Student: Which surface of the cell division protein ZapC, from Gammaproteobacteria, are we trying to cover?

The target's sequence is MLRPSERWYWTYCPTKDRLLLDISDDAQFCSPFAASQLISQPVQQALSMAEAEMFWAIDDSLQLLALPPTVRLEICLTALSSAFVLPQGHKSWYFQAYSEYSPKAFELVRLHGSNSQYALVVATEGQSSSCLLLGEVDTLAGKTLPRLHLLRLLNNRLLPLQQGAQYRQSA

The starting minibinder's is DIDRILEKAIEIFSRLPGIDLDDDSSGELEIKVSPFDADDDDRYEVIFIYEDDDDFPSRFVFLIRNPDAARR

Folding the sequences together gives this model.
């Protein structure tokens, strides 16, 4: 696994119209986010300690799903990139309401539209969270949302991955 | 050149078990390489495509330097 470093840095690339992350002298990650989606367009902004900690916390969470290593890396880097994305509007009516729940940042959760899907909590904000879909989901409003779509949802739409102990036993 | 870029991509991601030319770019992971915009930096666009996603294939992109330039 690539390891986050202070020598990683964010750069917006006008030619690609994409936010990039320089991850080594040899490679740049090309995020899915264009300028129209971004709060700002960084110029060689070094990876912060908080972003490095976020990377490892997310990578730890994703290992619970037994994902292929390349998919895990894609999700980690996309999640780091999402901190640059403009605030999303709430879409809580897209999903089933559930009981009270307070997710931690970088935790995996489940969403229940017409089908169930995993999501990654990239930030918490009072009673709502920003979530990155880990797969396609059909919403209760008849729309289909793609993998790696960023959402802002009330916390009562989120379910824990398992009641903790049961998930760990099945892994 | 493309073979060298693939070797470099594998070297960079060698800590990722299951990514191997012999193991199977064609089965569940496909790796495509093309020149980045024919530009000054000798960079290649390397696209990782994972086929397990039903409606949106998992795909993400790296720009990888030509190995000779990347040793700087």
């Amino acid at each position: 696994m690539l390891r986050p470093s202070e020598r990683w840095y964010w750069t917006y690339c006008p030619t690609k119209d994409r936010l990039l992350l320089d991850i080594s002298d040899d490679a740049q990650f090309c995020s899915p986010f264009a300028a129209s989606q971004l709060i700002s367009q960084p110029v060689q902004q070094a990876l912060s300690m908080a972003e490095a900690e976020m990377f490892w916390a997310i990578d730890d969470s994703l290992q619970l799903l037994a994902l292929p290593p390349t998919v895990r890396l894609e999700i980690c880097l996309t999640a780091l990139s999402s901190a640059f994305v403009l605030p999303q509007g709430h879409k809580s009516w897209y999903f089933q309401a559930y009981s009270e729940y307070s997710p931690k940042a970088f935790e995996l959760v489940r969403l229940h539209g017409s089908n169930s899907q995993y999501a990654l909590v990239v930030a918490t904000e009072g009673q709502s969270s920003s979530c990155l879909l880990l797969g396609e989901v059909d919403t209760l409003a008849g729309k289909t949302l793609p993998r790696l779509h960023l959402l802002r949802l009330l916390n009562n739409r989120l379910l824990p991955l398992q009641q903790g102990a049961q998930y760990r036993q099945s892994a | 050149d493309i073979d060298r870029i693939l070797e470099k991509a594998i070297e960079i991601f060698s800590r990722l078990p299951g990514i191997d030319l012999d193991d199977d770019s064609s089965g569940e992971l496909e790796i495509k390489v093309s020149p980045f915009d024919a530009d000054d930096d000798d960079r290649y666009e390397v696209i990782f495509i994972y086929e397990d996603d039903d409606d949106f294939p998992s795909r993400f992109v790296f720009l990888i330097r030509n190995p000779d330039a990347a040793r700087r």

Tutor: A patch of helices, strands and loops, including the target's A27 to C30 and P69 to E74. Every structure and binding outcome here is computed, not measured. Each mutant is compared with the template, the best design so far.

Student: Would L63T, in the binder's third strand, bind better or worse than the starting template?

Tutor: Worse, by prediction. Threonine is smaller and more polar, but neither design docks convincingly, so contacts can't explain it.

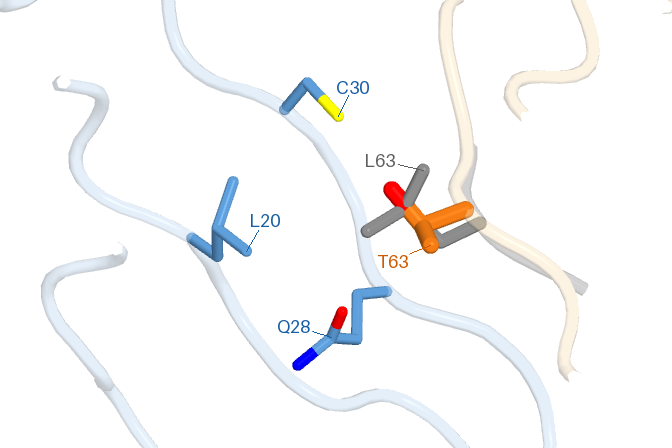
L63T near target L20, Q28 and C30, with the old side chain gray, the new orange and target residues blue. Here and below, any dashes link polar atoms that lie close in one sampled model; the discussion ignores those that don't recur across predictions.

Student: Is the binder improved by L16M, in a loop, with F56Y and F62Y in the third strand?

Tutor: It appears not; predicted binding worsens. Both rings gain hydroxyls, but without a reliable placement the cause is unclear.

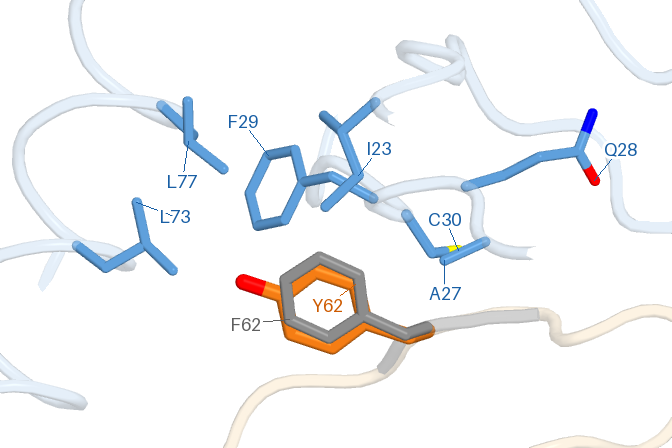
F62Y with target I23, F29 and L73.

Student: What happens with F56M, L63Y and I64F, all in that strand?

Tutor: Predicted binding stays put. Reshaping these largely hydrophobic side chains leaves the docking uncertain.

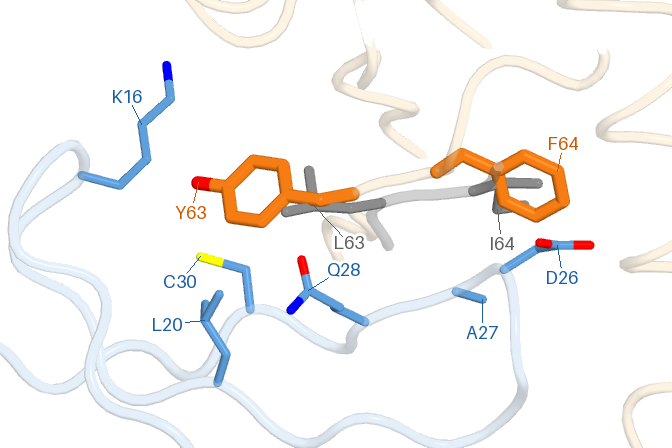
L63Y and I64F near target L20, A27 and Q28.

Student: Would I12V, in the helix, bind less well?

Tutor: No, about as well in the model. It trims a methyl group, and the binder remains unsettled.

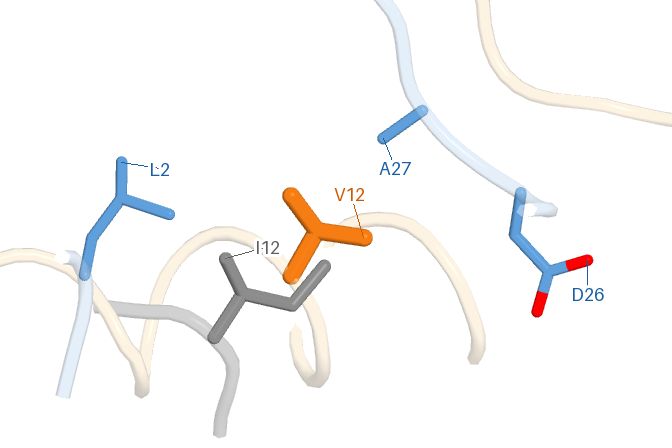
I12V beside target L2, D26 and A27.

Student: Are helix F13H, loop D37L and strand F56I predicted to strengthen or weaken binding?

Tutor: To weaken it. Both phenylalanines and a charge go, but there are no dependable contacts to interpret.

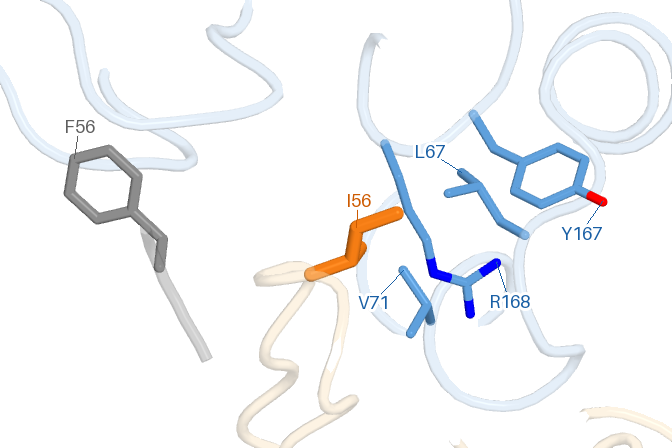
F56I near target L67, V71 and Y167, with the old binder overlaid on the new pose.

Student: Would R43D, in the second strand, with A70L and R72Q in the tail, bind better or worse?

Tutor: Worse, the prediction says. The binder grows more negative, though its placement is too uncertain to blame charge.

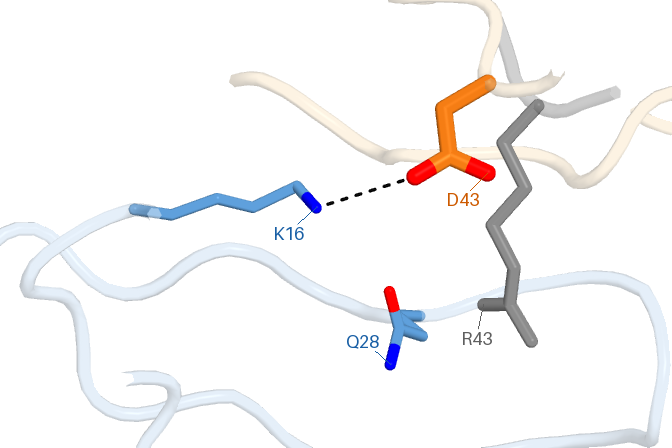
R43D near target K16 and Q28.

Student: Does P57T, in the third strand, improve the binder?

Tutor: It appears so, with a large predicted gain. The binder now docks confidently, and T57 makes a backbone hydrogen bond to target Q169. Proline lacks an amide hydrogen and restricts the backbone, so removing it plausibly lets this strand settle against the target. This becomes the template.

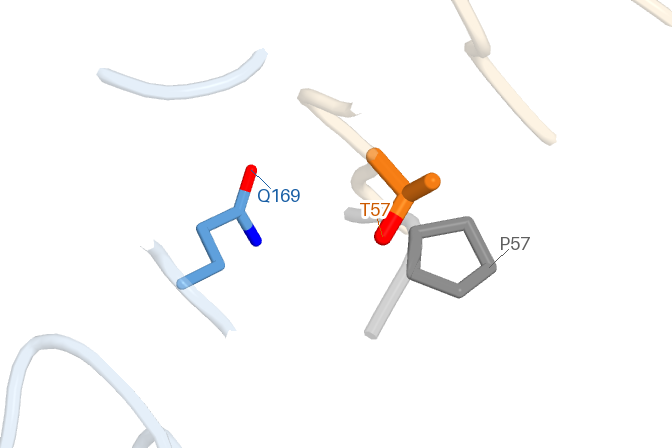
P57T beside target Q169, with the old binder overlaid on the new pose.

Student: What happens with helix R15F, loop G18E and strand I64V?

Tutor: Predicted binding drops sharply. F15 lies against target M1 and L2 but loses arginine's backbone hydrogen bond with L2. V64 slips off target A27, while E18, like glycine, only grazes target P69. Either loss could matter.

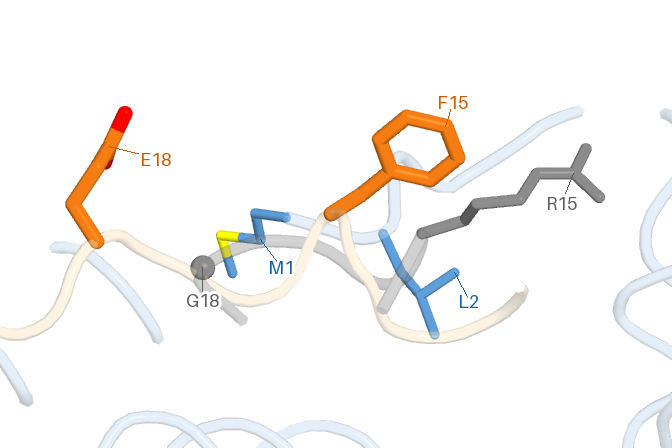
R15F and G18E with target M1 and L2.

Student: Would loop F36K with strand substitutions Y50W and F62L bind less well?

Tutor: No, about as well by prediction. Binder position 36 lets go of target T15 and K16, W50 loses target T70, and L62 keeps target F29 but not I23. New contacts, including binder I19 against target P69, may compensate. The template stays.

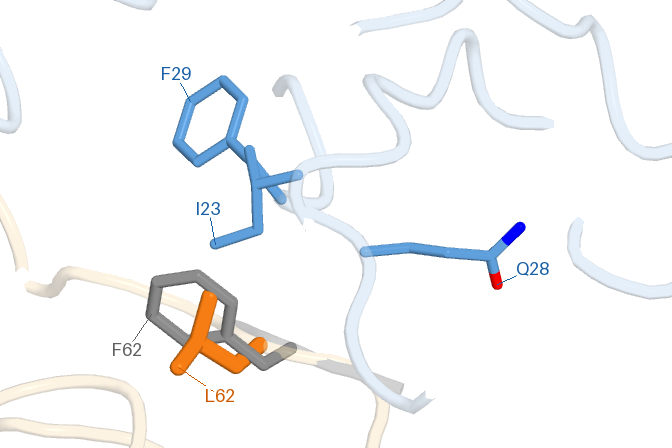
F62L with target I23, Q28 and F29.

Student: Should R15M, F36Y and T57H strengthen or weaken binding?

Tutor: They are predicted to weaken it. All keep their contacts, and H57 additionally leans on target Q169. Binder I19 leaves target T70 and binder D37 leaves target T15, but that also happens in the previous, neutral mutant, so contacts explain little.

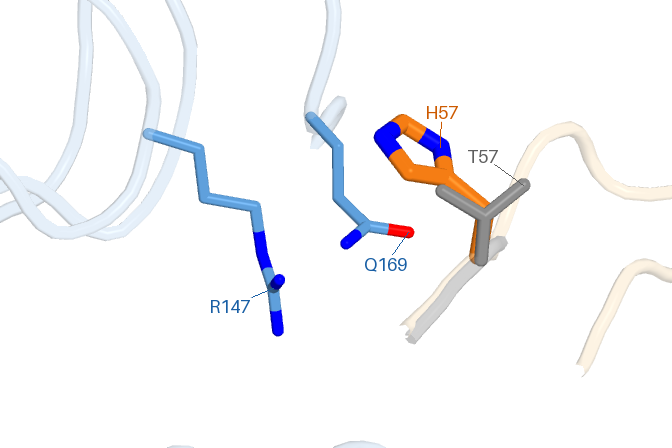
T57H near target R147 and Q169.

Student: Would the strand substitutions E45T, F60Y and L63K bind better or worse?

Tutor: Far worse in the model, and convincing docking vanishes. In the template, E45 forms a salt bridge with target K16, F60 rests against target T70, L73 and E74, and L63 pairs backbones with target Q28. Removing an acid and adding a lysine may be unfavorable near K16, but no substitution is isolated.

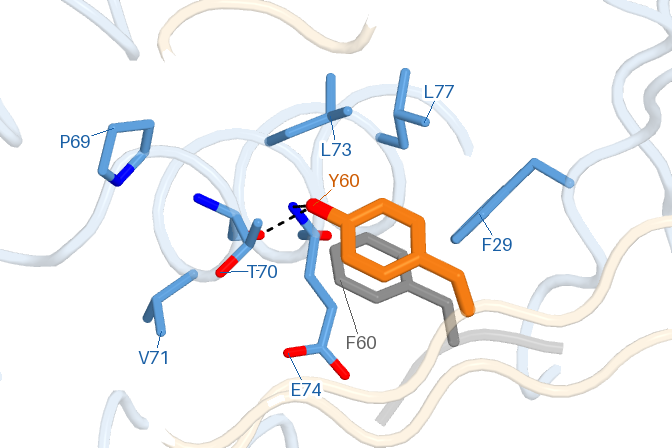
F60Y among target F29, T70, L73 and E74.

Student: Is the binder improved by G18F, F36S and F62T?

Tutor: It appears not; predicted binding worsens. F18 gains a hydrophobic patch around target F55, W56 and L73. However, S36 only brushes target K16, and T62 loses target I23 and F29. Since leucine at 62 is tolerated in the neutral mutant, threonine may be too small or polar.

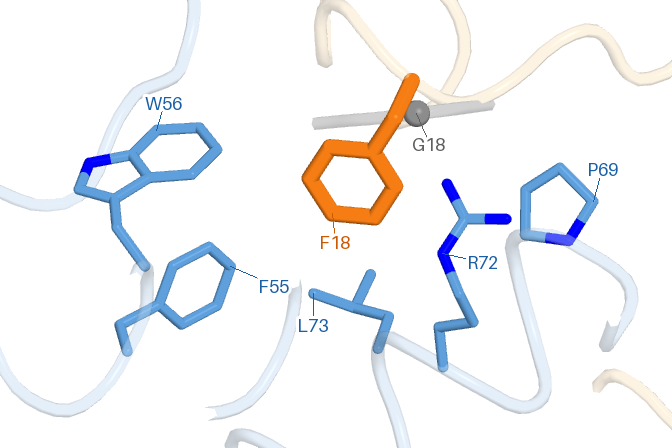
G18F against target F55, W56, P69, R72 and L73.

Student: What happens with R59M, F60Y and I64M, along the third strand?

Tutor: Predicted binding falls steeply. M59 loses the backbone hydrogen bond to target E74. Y60 hydrogen-bonds to target T70 but leaves L73, and M64 leaves target A27. That echoes I64V, hinting that isoleucine fits best, though both come with other substitutions.

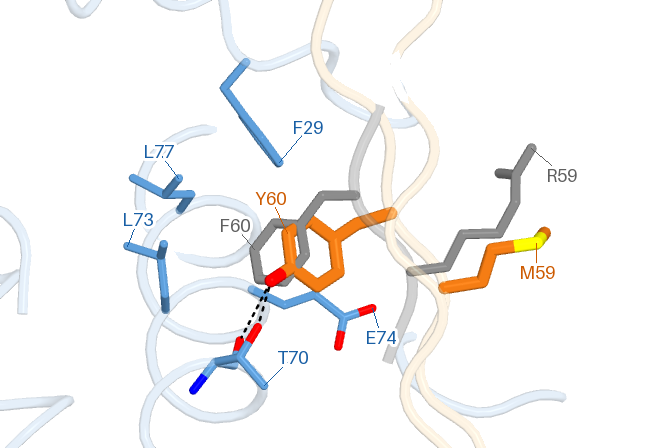
F60Y and R59M with target T70, L73 and E74.

Student: Would loop D41P with E45D and L63I bind less well?

Tutor: No, it is predicted to bind better. D45 keeps the salt bridge with target K16. I63 keeps the backbone pairing with target Q28 and adds contact with L20, and its branched side chain suits a strand. Position 41 makes no lasting contact either way. Credit can't be divided, and all three enter the template.

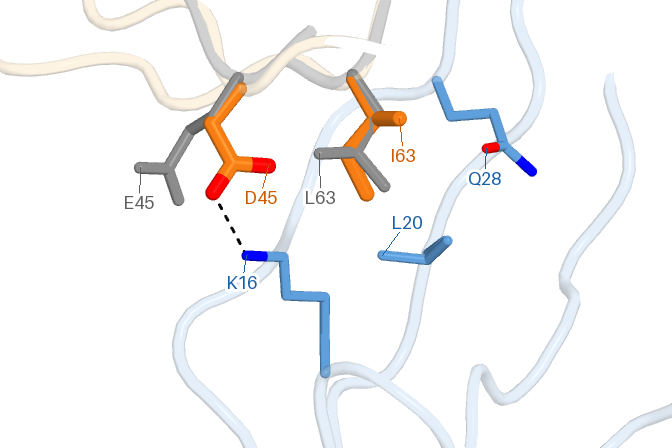
L63I and E45D with target K16, L20 and Q28.

Student: Are D55T, F56Q and S58W, in the third strand, predicted to strengthen or weaken binding?

Tutor: To weaken it greatly. Q56 abandons the phenylalanine's contacts with target L67, P68, Y167 and Q169, and T55 loses a faint touch on Q169. Bulky W58 keeps target V71 but trades T70 and E74 for R147. Lost hydrophobic burial and crowding are both plausible causes.

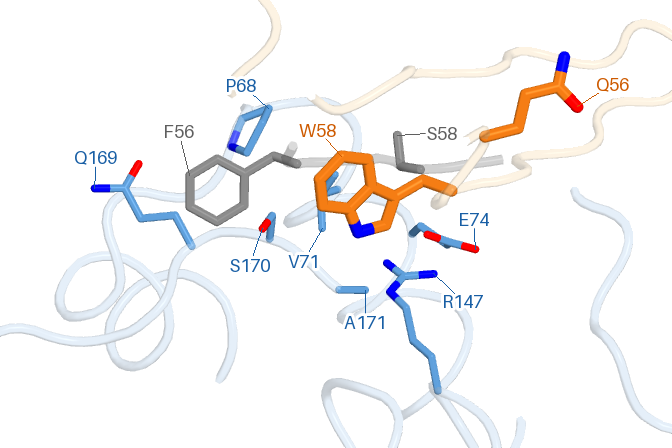
S58W and F56Q near target P68, V71, E74 and Q169.

Student: Would loop substitutions P17I and F36A, with strand D52Y, bind better or worse?

Tutor: Much worse, by prediction. Position 17 moves from target F55 and W56 to T70. A36 gives up target C13, T15 and a backbone hydrogen bond to K16. Y52 gains target V71 and Y167, apparently without compensating. Proline's ring may both suit those aromatics and shape the loop.

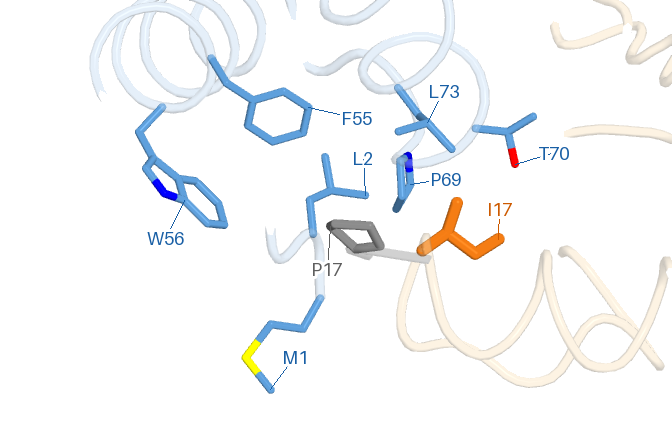
P17I near target F55, W56 and T70.

Student: Is the binder improved by helix substitutions L6R and I12V, with F60N?

Tutor: It appears so; predicted binding rises. Position 6 stays clear of the target, and V12 keeps target A27 but loses L2. N60 gives up target F29, L73 and L77, stays against E74 and hydrogen-bonds to the backbone of T70. Binder F13 now reaches target T70 and L73, perhaps using the freed space. I12V alone was neutral, but in a poorly docked binder, so credit remains uncertain. All three are kept.

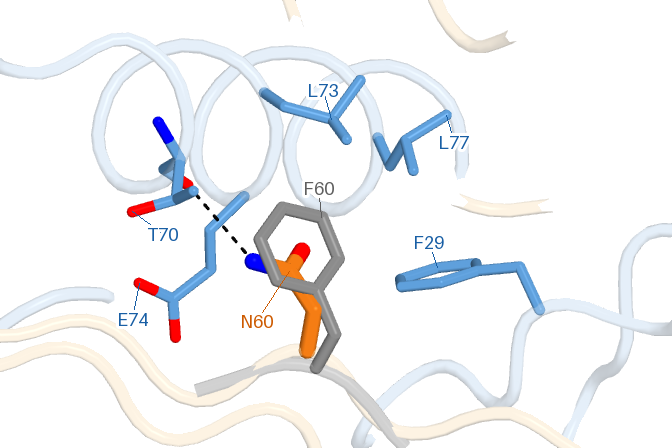
F60N with target F29, T70, L73 and E74.

Student: Which design is best overall?

Tutor: That last mutant, predicted to bind far better than the start, with a confident interface. It carries L6R, I12V, D41P, E45D, P57T, F60N and L63I, and reads DIDRIREKAIEVFSRLPGIDLDDDSSGELEIKVSPFDADDPDRYDVIFIYEDDDDFTSRNVFIIRNPDAARR

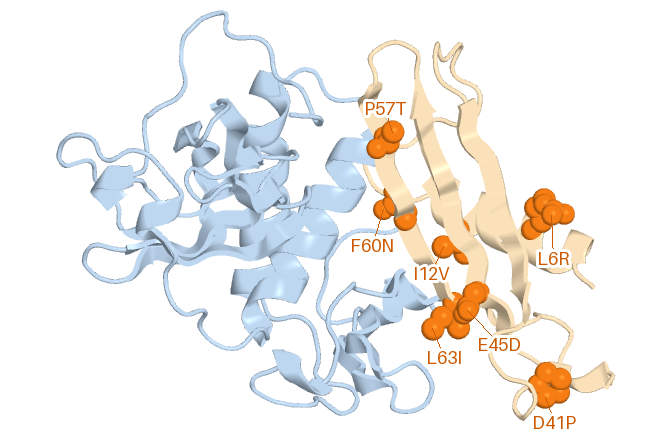
The final complex, target pale blue and binder pale orange, with changed side chains as orange spheres.

Student: So what does this target want from a binder?

Tutor: The predictions favor a third strand whose backbone hydrogen-bonds with target D26, Q28, C30, E74 and Q169. Threonine in place of proline at binder position 57 is the clearest lesson, since the rest comes from combined substitutions.

They favor hydrophobic side chains at binder F56, against target L67, P68 and Y167, and at F62, I63 and I64, against target F29, L20 and A27 respectively. Binder F13, L16 and I19 cover target L73, and P17 meets target F55 and W56. Small polar residues suit binder 58 and 60, beside target T70. Binder D45 and F36 engage target K16, though one mutant tolerates losing those positions' contacts.

The predictions argue against proline at 57 and, more tentatively, against polar residues at 56, 62 or 63, bulk at 58, tyrosine at 60, and replacing P17 or I64.